# A helical minibinder against deoxynucleotide monophosphate kinase

The starting design is a 65-residue minibinder that lays two helices and an N-terminal loop against its target, deoxynucleotide monophosphate kinase. All structures and binding effects here are inferred by computation, not observed.

Target sequence: MIIGLTGKARSGKDTVAAHLQEAYKFHHYWFSKPMKDACRSMFGWGDEHLYGELKEEVDQRYGISPRVALQTLGTEWGRNTINSDLWILRAQKEIEQHENIVISDCRFDNEAAAVISSGGIVIEIVRQDINQVAAHSSESGISSSLINYQIENNGTLPELYRSVDKFLIDAIAA

Starting binder: SRNLSGLSPSARRAALRRGRRRRQARRDVVEKYSEEIKAGTLTEEEDPSIVQEAFAAGDRAAALQ

Modelled complex:
């Protein structure tokens, strides 16, 4: 089973991916993973630089922040110099290697389309604050026609897990 | 797997048969619990158990040839 997750920052995408991984042994992948792994090797950076609080800070050793290094590797080199589909092709290779995979950072139409073309399902995680107007589903730039399922994360963690489990029952039955 | 490129015709057919058996075994588990699911009993412990049983049945069916 192939699942792509989309949604705003802090919508609960990583929480849903963790549930799939922990309860159902899904392989967890993300489109930025190969860039993070490459920068780990090239710069000797740890998780605090690549995923954590130091990501935005200039590393004085190199004169560059982890964010800028990752953006330059991913965009200027990867997409613009090597292949505009480079990271899609890399993710498709990961998909073929795992029976059950969740890709937690579908942000663009081509990423969502790649999940769907591989026989996967794209889920939008929607979280609404009680003090805010409803967030539009297209903030990340994904067309609503590429979103196959929606899960609302407006309650407790157990409620979110139940919504994921009901999705899996529906997907198995289809 | 979803991408079967690079497999021989016989290996591709075997992979497709495994995939069909896996999916059917998963569906059979969900069908076994269809009344409880439709009733919306919302027994939150049963939903994870049904899914885990379905995946386990799928894996066993795929391993049988």
């Amino acid at each position: 089973m192939i699942i792509g997750l989309t949604g705003k920052a802090r919508s609960g995408k990583d929480t849903v991916a963790a549930h799939l991984q922990e309860a159902y042994k899904f392989h967890h992948y993300w489109f930025s993973k190969p860039m993070k792994d490459a920068c780990r090797s090239m710069f000797g950076w740890g998780d605090e630089h690549l995923y954590g609080e130091l990501k935005e800070e200039v590393d004085q050793r190199y004169g560059i922040s982890p964010r800028v290094a990752l953006q330059t590797l991913g965009t200027e080199w990867g997409r613009n110099t090597i292949n505009s589909d480079l990271w899609i092709l890399r993710a498709q290779k990961e998909i073929e290697q795992h029976e059950n995979i969740v890709i937690s950072d579908c942000r663009f139409d081509n990423e969502a389309a790649a999940v769907i073309s591989s026989g996967g399902i794209v889920i939008e995680i929607v979280r609404q604050d009680i003090n805010q107007v409803a967030a539009h589903s297209s903030e990340s730039g994904i067309s609503s026609s590429l979103i196959n399922y929606q899960i609302e994360n407006n309650g407790t963690l157990p409620e979110l897990y139940r919504s994921v489990d009901k999705f899996l029952i529906d997907a198995i039955a289809a | 797997s979803r991408n079967l490129s690079g497999l021989s015709p016989s290996a591709r057919r075997a992979a497709l048969r495994r995939g069909r058996r896996r999916r059917q075994a998963r569906r059979d588990v969900v069908e076994k619990y269809s009344e409880e699911i439709k009733a919306g009993t919302l027994t939150e412990e049963e939903d994870p158990s049904i899914v885990q049983e379905a995946f386990a049945a799928g894996d066993r069916a795929a391993a049988l040839q």

On helix 2 of the binder, Val51, Gln52 and Phe55 gather around the target's Tyr24, while Glu44 and Asp47 pair with the target's Arg162 and Lys166. Helix 1 rests Val30 and Ile37 on the target's Ile172 and Ile169. The binder's Arg2, Asn3 and Arg22 meet an acidic patch formed by target residues Glu96 and Glu99.

## The pocket around binder position 55

Round 1 makes the replacement F55V, and predicted affinity decreases sharply relative to the start. The binder's Phe55 sits among the target's Met1, Tyr24, Phe26 and Ile172. The variant has no reliable pose, plausibly because valine is too short to fill this hydrophobic pocket.

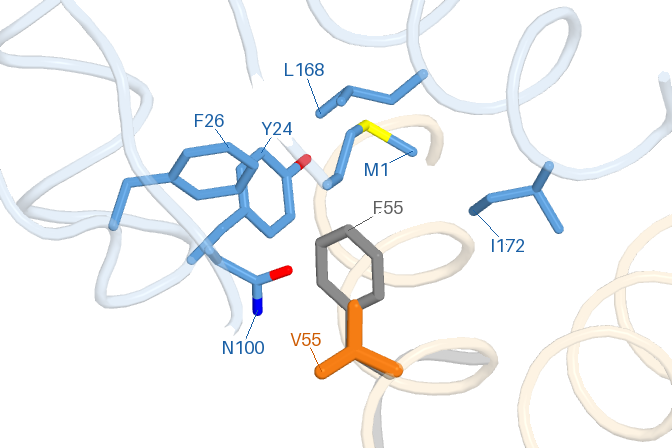
F55V laid onto the earlier pose near target Met1, Tyr24, Phe26 and Ile172, with the old side chain gray, the new one orange and target residues blue. Only one of the repeated predictions is pictured each time, with dashes for its possible hydrogen bonds; only those that persist from model to model count as bonds in the text.

In round 2, with F55Y, engagement with the target likely fades steeply. Again no dependable pose emerges. Tyrosine keeps the ring but adds a hydroxyl, which may be hard to accommodate among nonpolar neighbours.

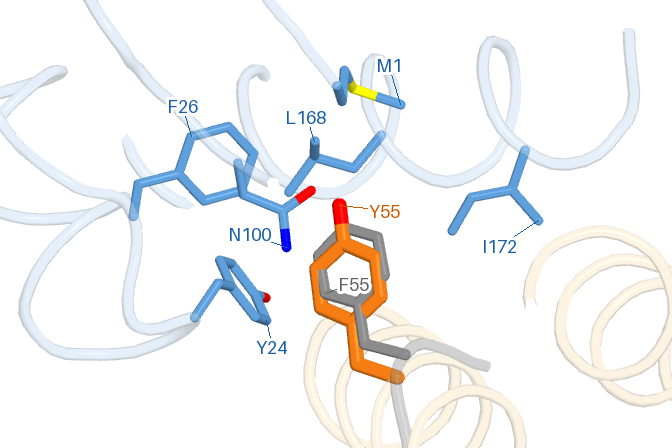
F55Y beside target Met1, Tyr24, Phe26 and Ile172.

## The surface at target Ile172

Round 3 brings V30A, and the variant is predicted to lose affinity. The binder's Val30 rests on the target's Ile172. Alanine offers less nonpolar surface, a possible cause, though the variant's placement is too uncertain to tell.

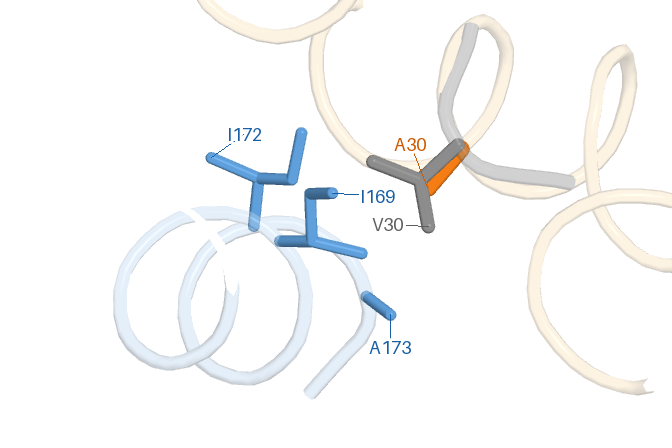
V30A near target Ile169, Ile172 and Ala173.

Following A54F in round 4, computed affinity increases. Alanine only grazes the target's Ile172, whereas the new ring presses against it, taking over from the binder's Phe55. The binder's Leu42 and Ile50 also reach target Ile169, and its Pro48 reaches target Tyr24. Broader hydrophobic coverage may explain the gain, and A54F is carried forward.

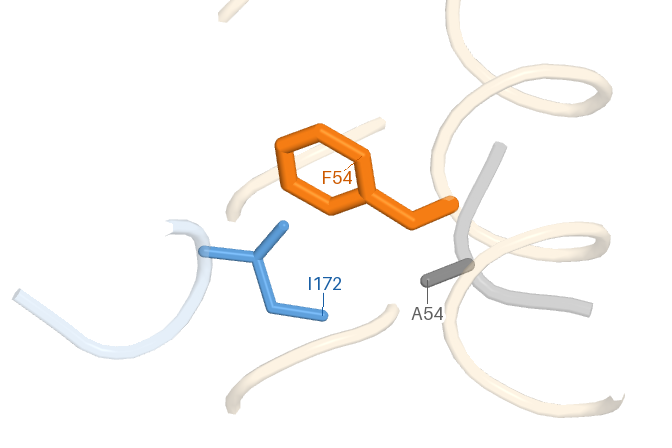
A54F beside target Ile172.

## The start of binder helix 2

With E44P in round 5, engagement likely fades markedly. Proline still touches the target's Arg162 but cannot form glutamate's salt bridge, and the binder's Pro48 leaves target Tyr24. The lost charge pair probably matters in this design.

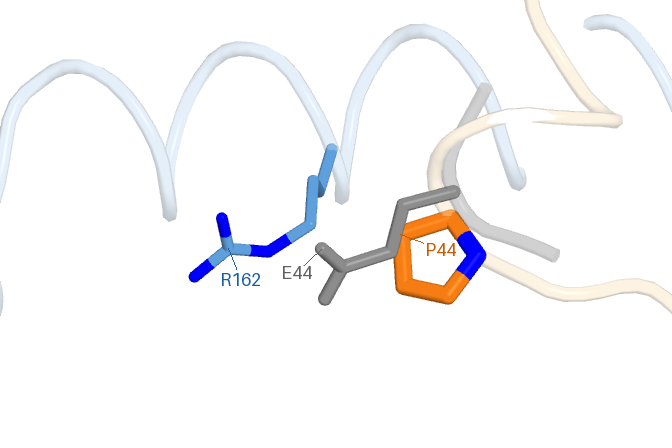
E44P beside target Arg162.

Round 6 tries P48Q, and the variant gains predicted affinity. Glutamine keeps proline's contact with the target's Tyr24 but drops the one with Asp165. Target Arg162 exchanges its salt bridge to the binder's Glu44 for one to Asp47, and hydrogen-bonds to the backbone of binder Leu42, which leaves target Ile169. This rearrangement may hold the arginine better. P48Q stays.

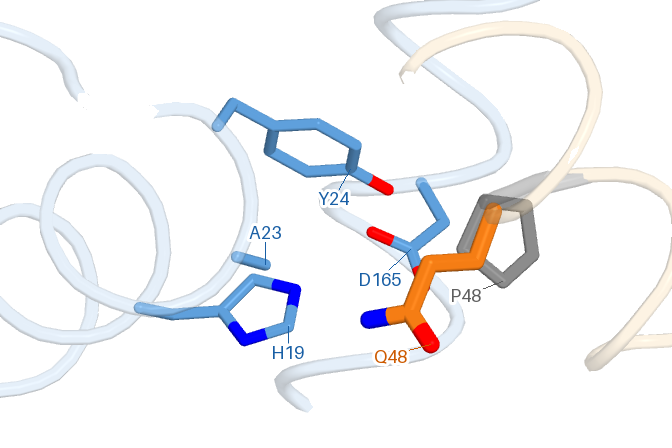
P48Q with target His19, Ala23, Tyr24 and Asp165.

After E44P+Q48L in round 7, modelled affinity increases over the best design so far, and both replacements are kept. Pro44 lies against the target's Arg162, Leu48 against its Tyr24, and binder Leu42 returns to target Ile169. Proline may now be acceptable because Glu44 has already ceded its salt bridge, while leucine suits an aromatic neighbour. Neither replacement can be credited separately here.

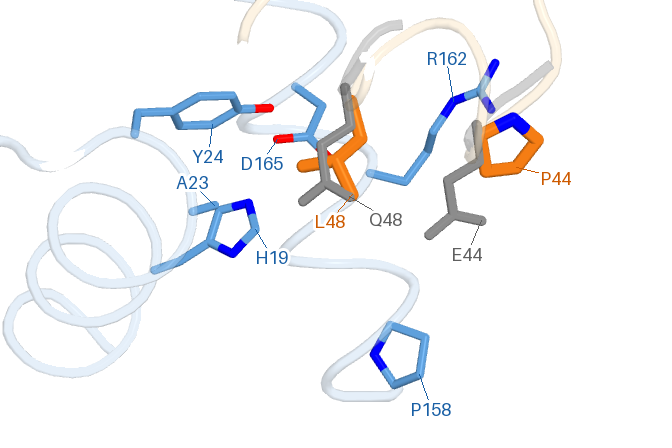
E44P+Q48L with target His19, Tyr24, Arg162 and Asp165.

## The binder's N-terminal loop

In round 8, with G6H, engagement likely remains steady. Neither glycine nor histidine makes a lasting target contact, although the binder's Arg2 loses several. Histidine offers no clear advantage and is not kept.

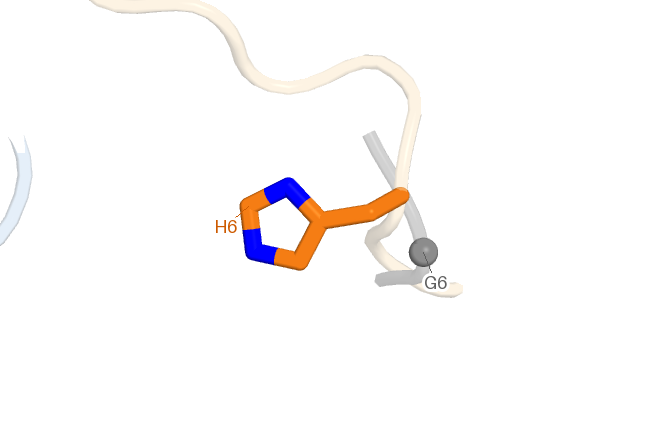
G6H, with no target residue close enough to draw.

Round 9 combines R2M+V30I, and the variant is expected to lose affinity. The binder's Arg2 lies against target Ile2 and Glu99 and hydrogen-bonds to the target backbone at Ile95, Glu96, His98 and Glu99. Methionine merely brushes target Glu96, though binder Ser1 picks up contacts nearby. Ile30 keeps valine's contacts with target Ile172 and Ala173. Losing arginine's hydrogen bonds is the likelier cause, but the two replacements are not separated.

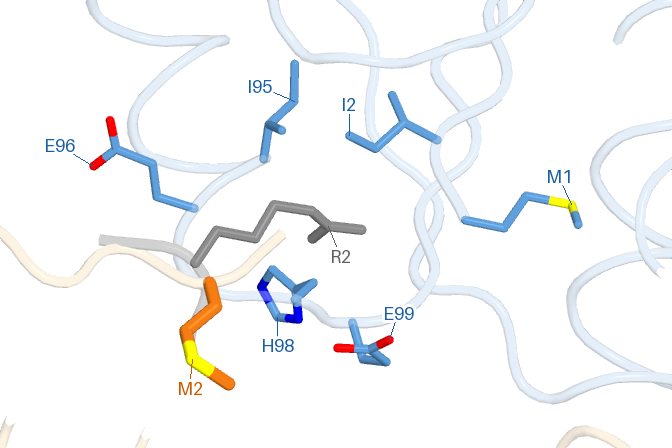
R2M near target Ile2, Ile95, Glu96 and Glu99.

## Where the binder's helices meet target Ile169 and Tyr24

Following I50Y in round 10, predicted affinity decreases greatly. The binder's Ile50 touches target Ile169. Tyrosine reaches Ile172 as well, but binder Val30 loses its hold on target Ile172 and Ala173. The bulky ring may crowd helix 1 aside, a cost that a new salt bridge from binder Asp47 to target Lys166 apparently cannot offset.

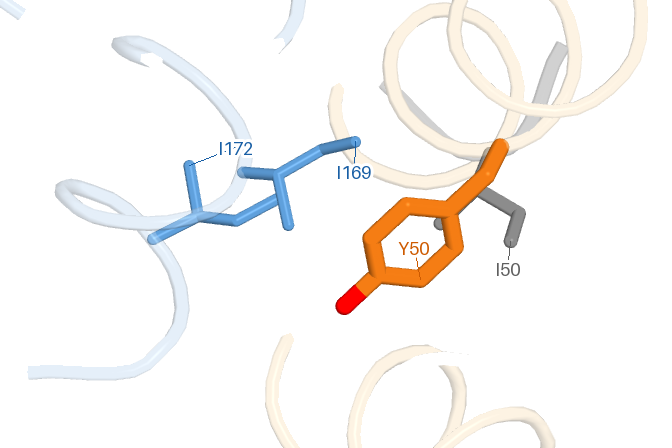
I50Y beside target Ile169 and Ile172.

With Q52V in round 11, engagement likely fades considerably. Valine preserves glutamine's contact with the target's Tyr24 but has no amide to hydrogen-bond to the backbone of target Ala23. The bond from binder Leu42 to target Arg162 also disappears, suggesting that glutamine helps position the helix.

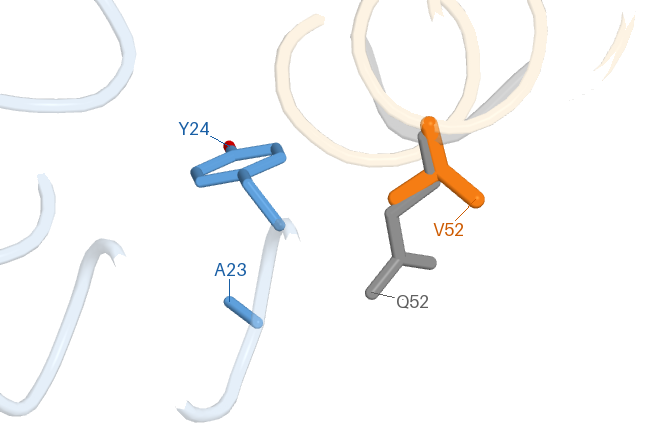
Q52V beside target Ala23 and Tyr24.

Round 12 introduces I37P, and the variant loses much of its predicted affinity. Isoleucine's contact with target Ile169 vanishes, the binder shifts, and its Arg2 loses contacts with the target's Ile2, Glu96 and Glu99. Proline lacks a backbone NH and probably distorts helix 1.

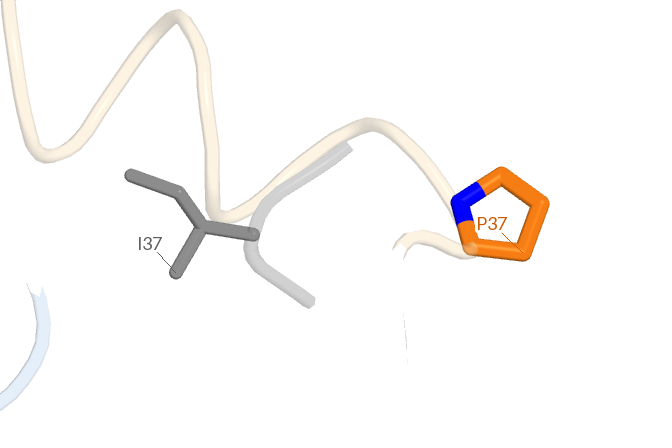
I37P, with the old binder laid onto the new pose and no target residue near enough to draw.

Round 13 applies F55Y to the best design so far, and computed affinity decreases sharply. Tyrosine retains phenylalanine's contacts with target Tyr24, Phe26 and Asn100 but loses Met1, and binder Leu42 again loses its bond to target Arg162. As in round 2, the pocket seems unsuited to a hydroxyl.

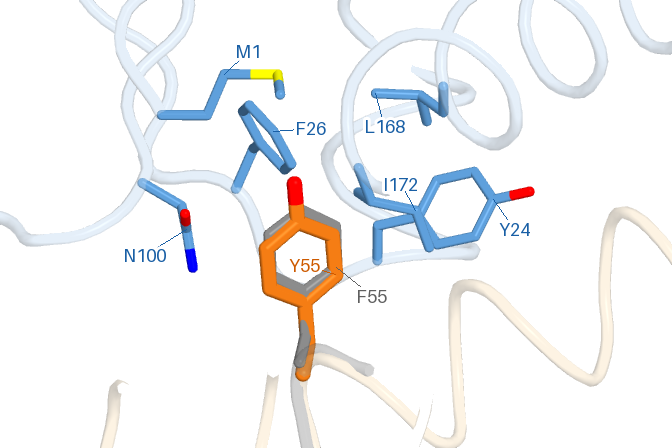
F55Y among target Met1, Tyr24, Phe26 and Asn100.

In round 14, with Q52M, engagement likely fades by a wide margin. Methionine is close to glutamine in length and still touches target Tyr24, yet the hydrogen bond to target Ala23 is gone, as is binder Leu42's bond to target Arg162. Together with Q52V, this points to the amide as the feature that counts.

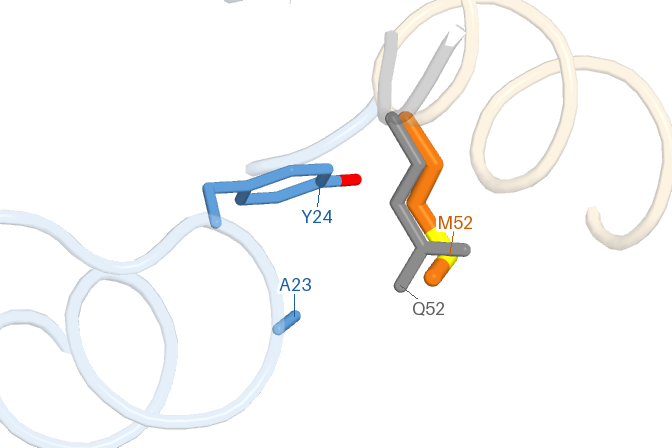
Q52M beside target Ala23 and Tyr24.

## The contacts at target Arg162 and Ile172

Round 15 pairs P44G+F54A, and the variant is predicted to keep its affinity. Both positions lose their snug fit: Gly44 only skims the target's Arg162 and Asp165, and Ala54 its Ile172. Meanwhile, binder Arg2 gains a salt bridge to target Glu99. Gains and losses may cancel, and the pair is not adopted.

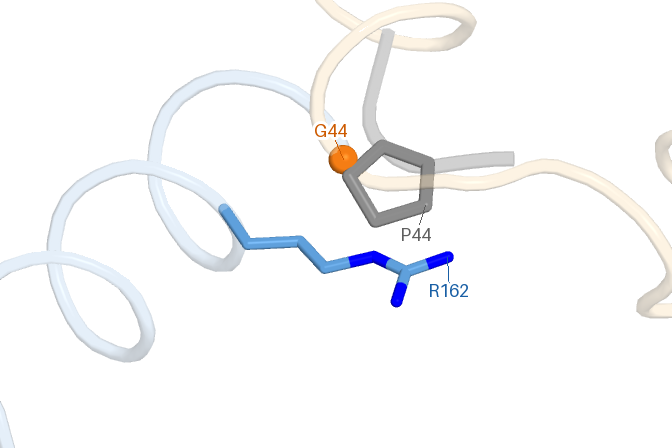
P44G beside target Arg162.

Following F54A alone in round 16, predicted affinity increases, and the replacement is kept. Close contact with target Ile172 is again lost, and binder Arg2 again pairs with target Glu99. Since round 15 differs only by Gly44, proline appears preferable there, perhaps for its rigidity and its fit against target Arg162. The contacts do not clearly explain why removing the ring helps now when adding it helped in round 4.

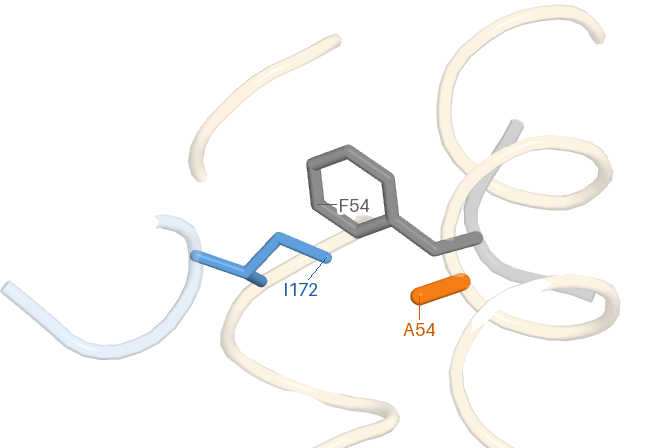
F54A beside target Ile172.

## The whole interface

The best design overall comes from round 16. It differs from the start only by E44P+P48L, yet is predicted to bind far better, with a confidently modelled interface.

Final binder: SRNLSGLSPSARRAALRRGRRRRQARRDVVEKYSEEIKAGTLTPEEDLSIVQEAFAAGDRAAALQ

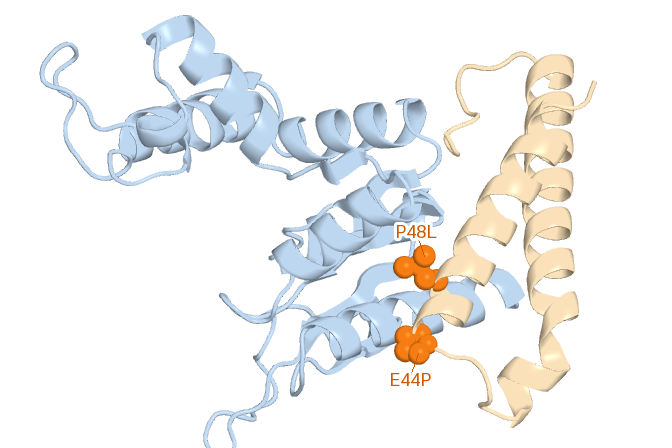
The whole final complex, with the target pale blue, the binder pale orange and side chains that differ from the start as orange spheres.

The predictions favor a hydrophobic centre held by polar contacts. Binder position 55 needs phenylalanine, rather than valine or tyrosine, against target Met1, Tyr24, Phe26 and Leu168. Val30, Ile37 and Val51 supply aliphatic side chains for the target's Leu168, Ile169 and Ile172. Position 52 needs glutamine's hydrogen bond to the backbone of target Ala23, and Arg2 appears well suited to the region around target Glu99.

At target Arg162, the favored arrangement is binder Asp47, the Leu42 backbone and Pro44, with proline accepted only once position 48 has changed. Leu48 belongs to this combination, though it makes no steady contact in the final model. Position 54 depends on its surroundings and here does better as alanine.

The predictions argue against shrinking binder Val30, placing tyrosine at position 50, putting proline at position 37 within helix 1, and trading Gln52's hydrogen bond for nonpolar contact alone.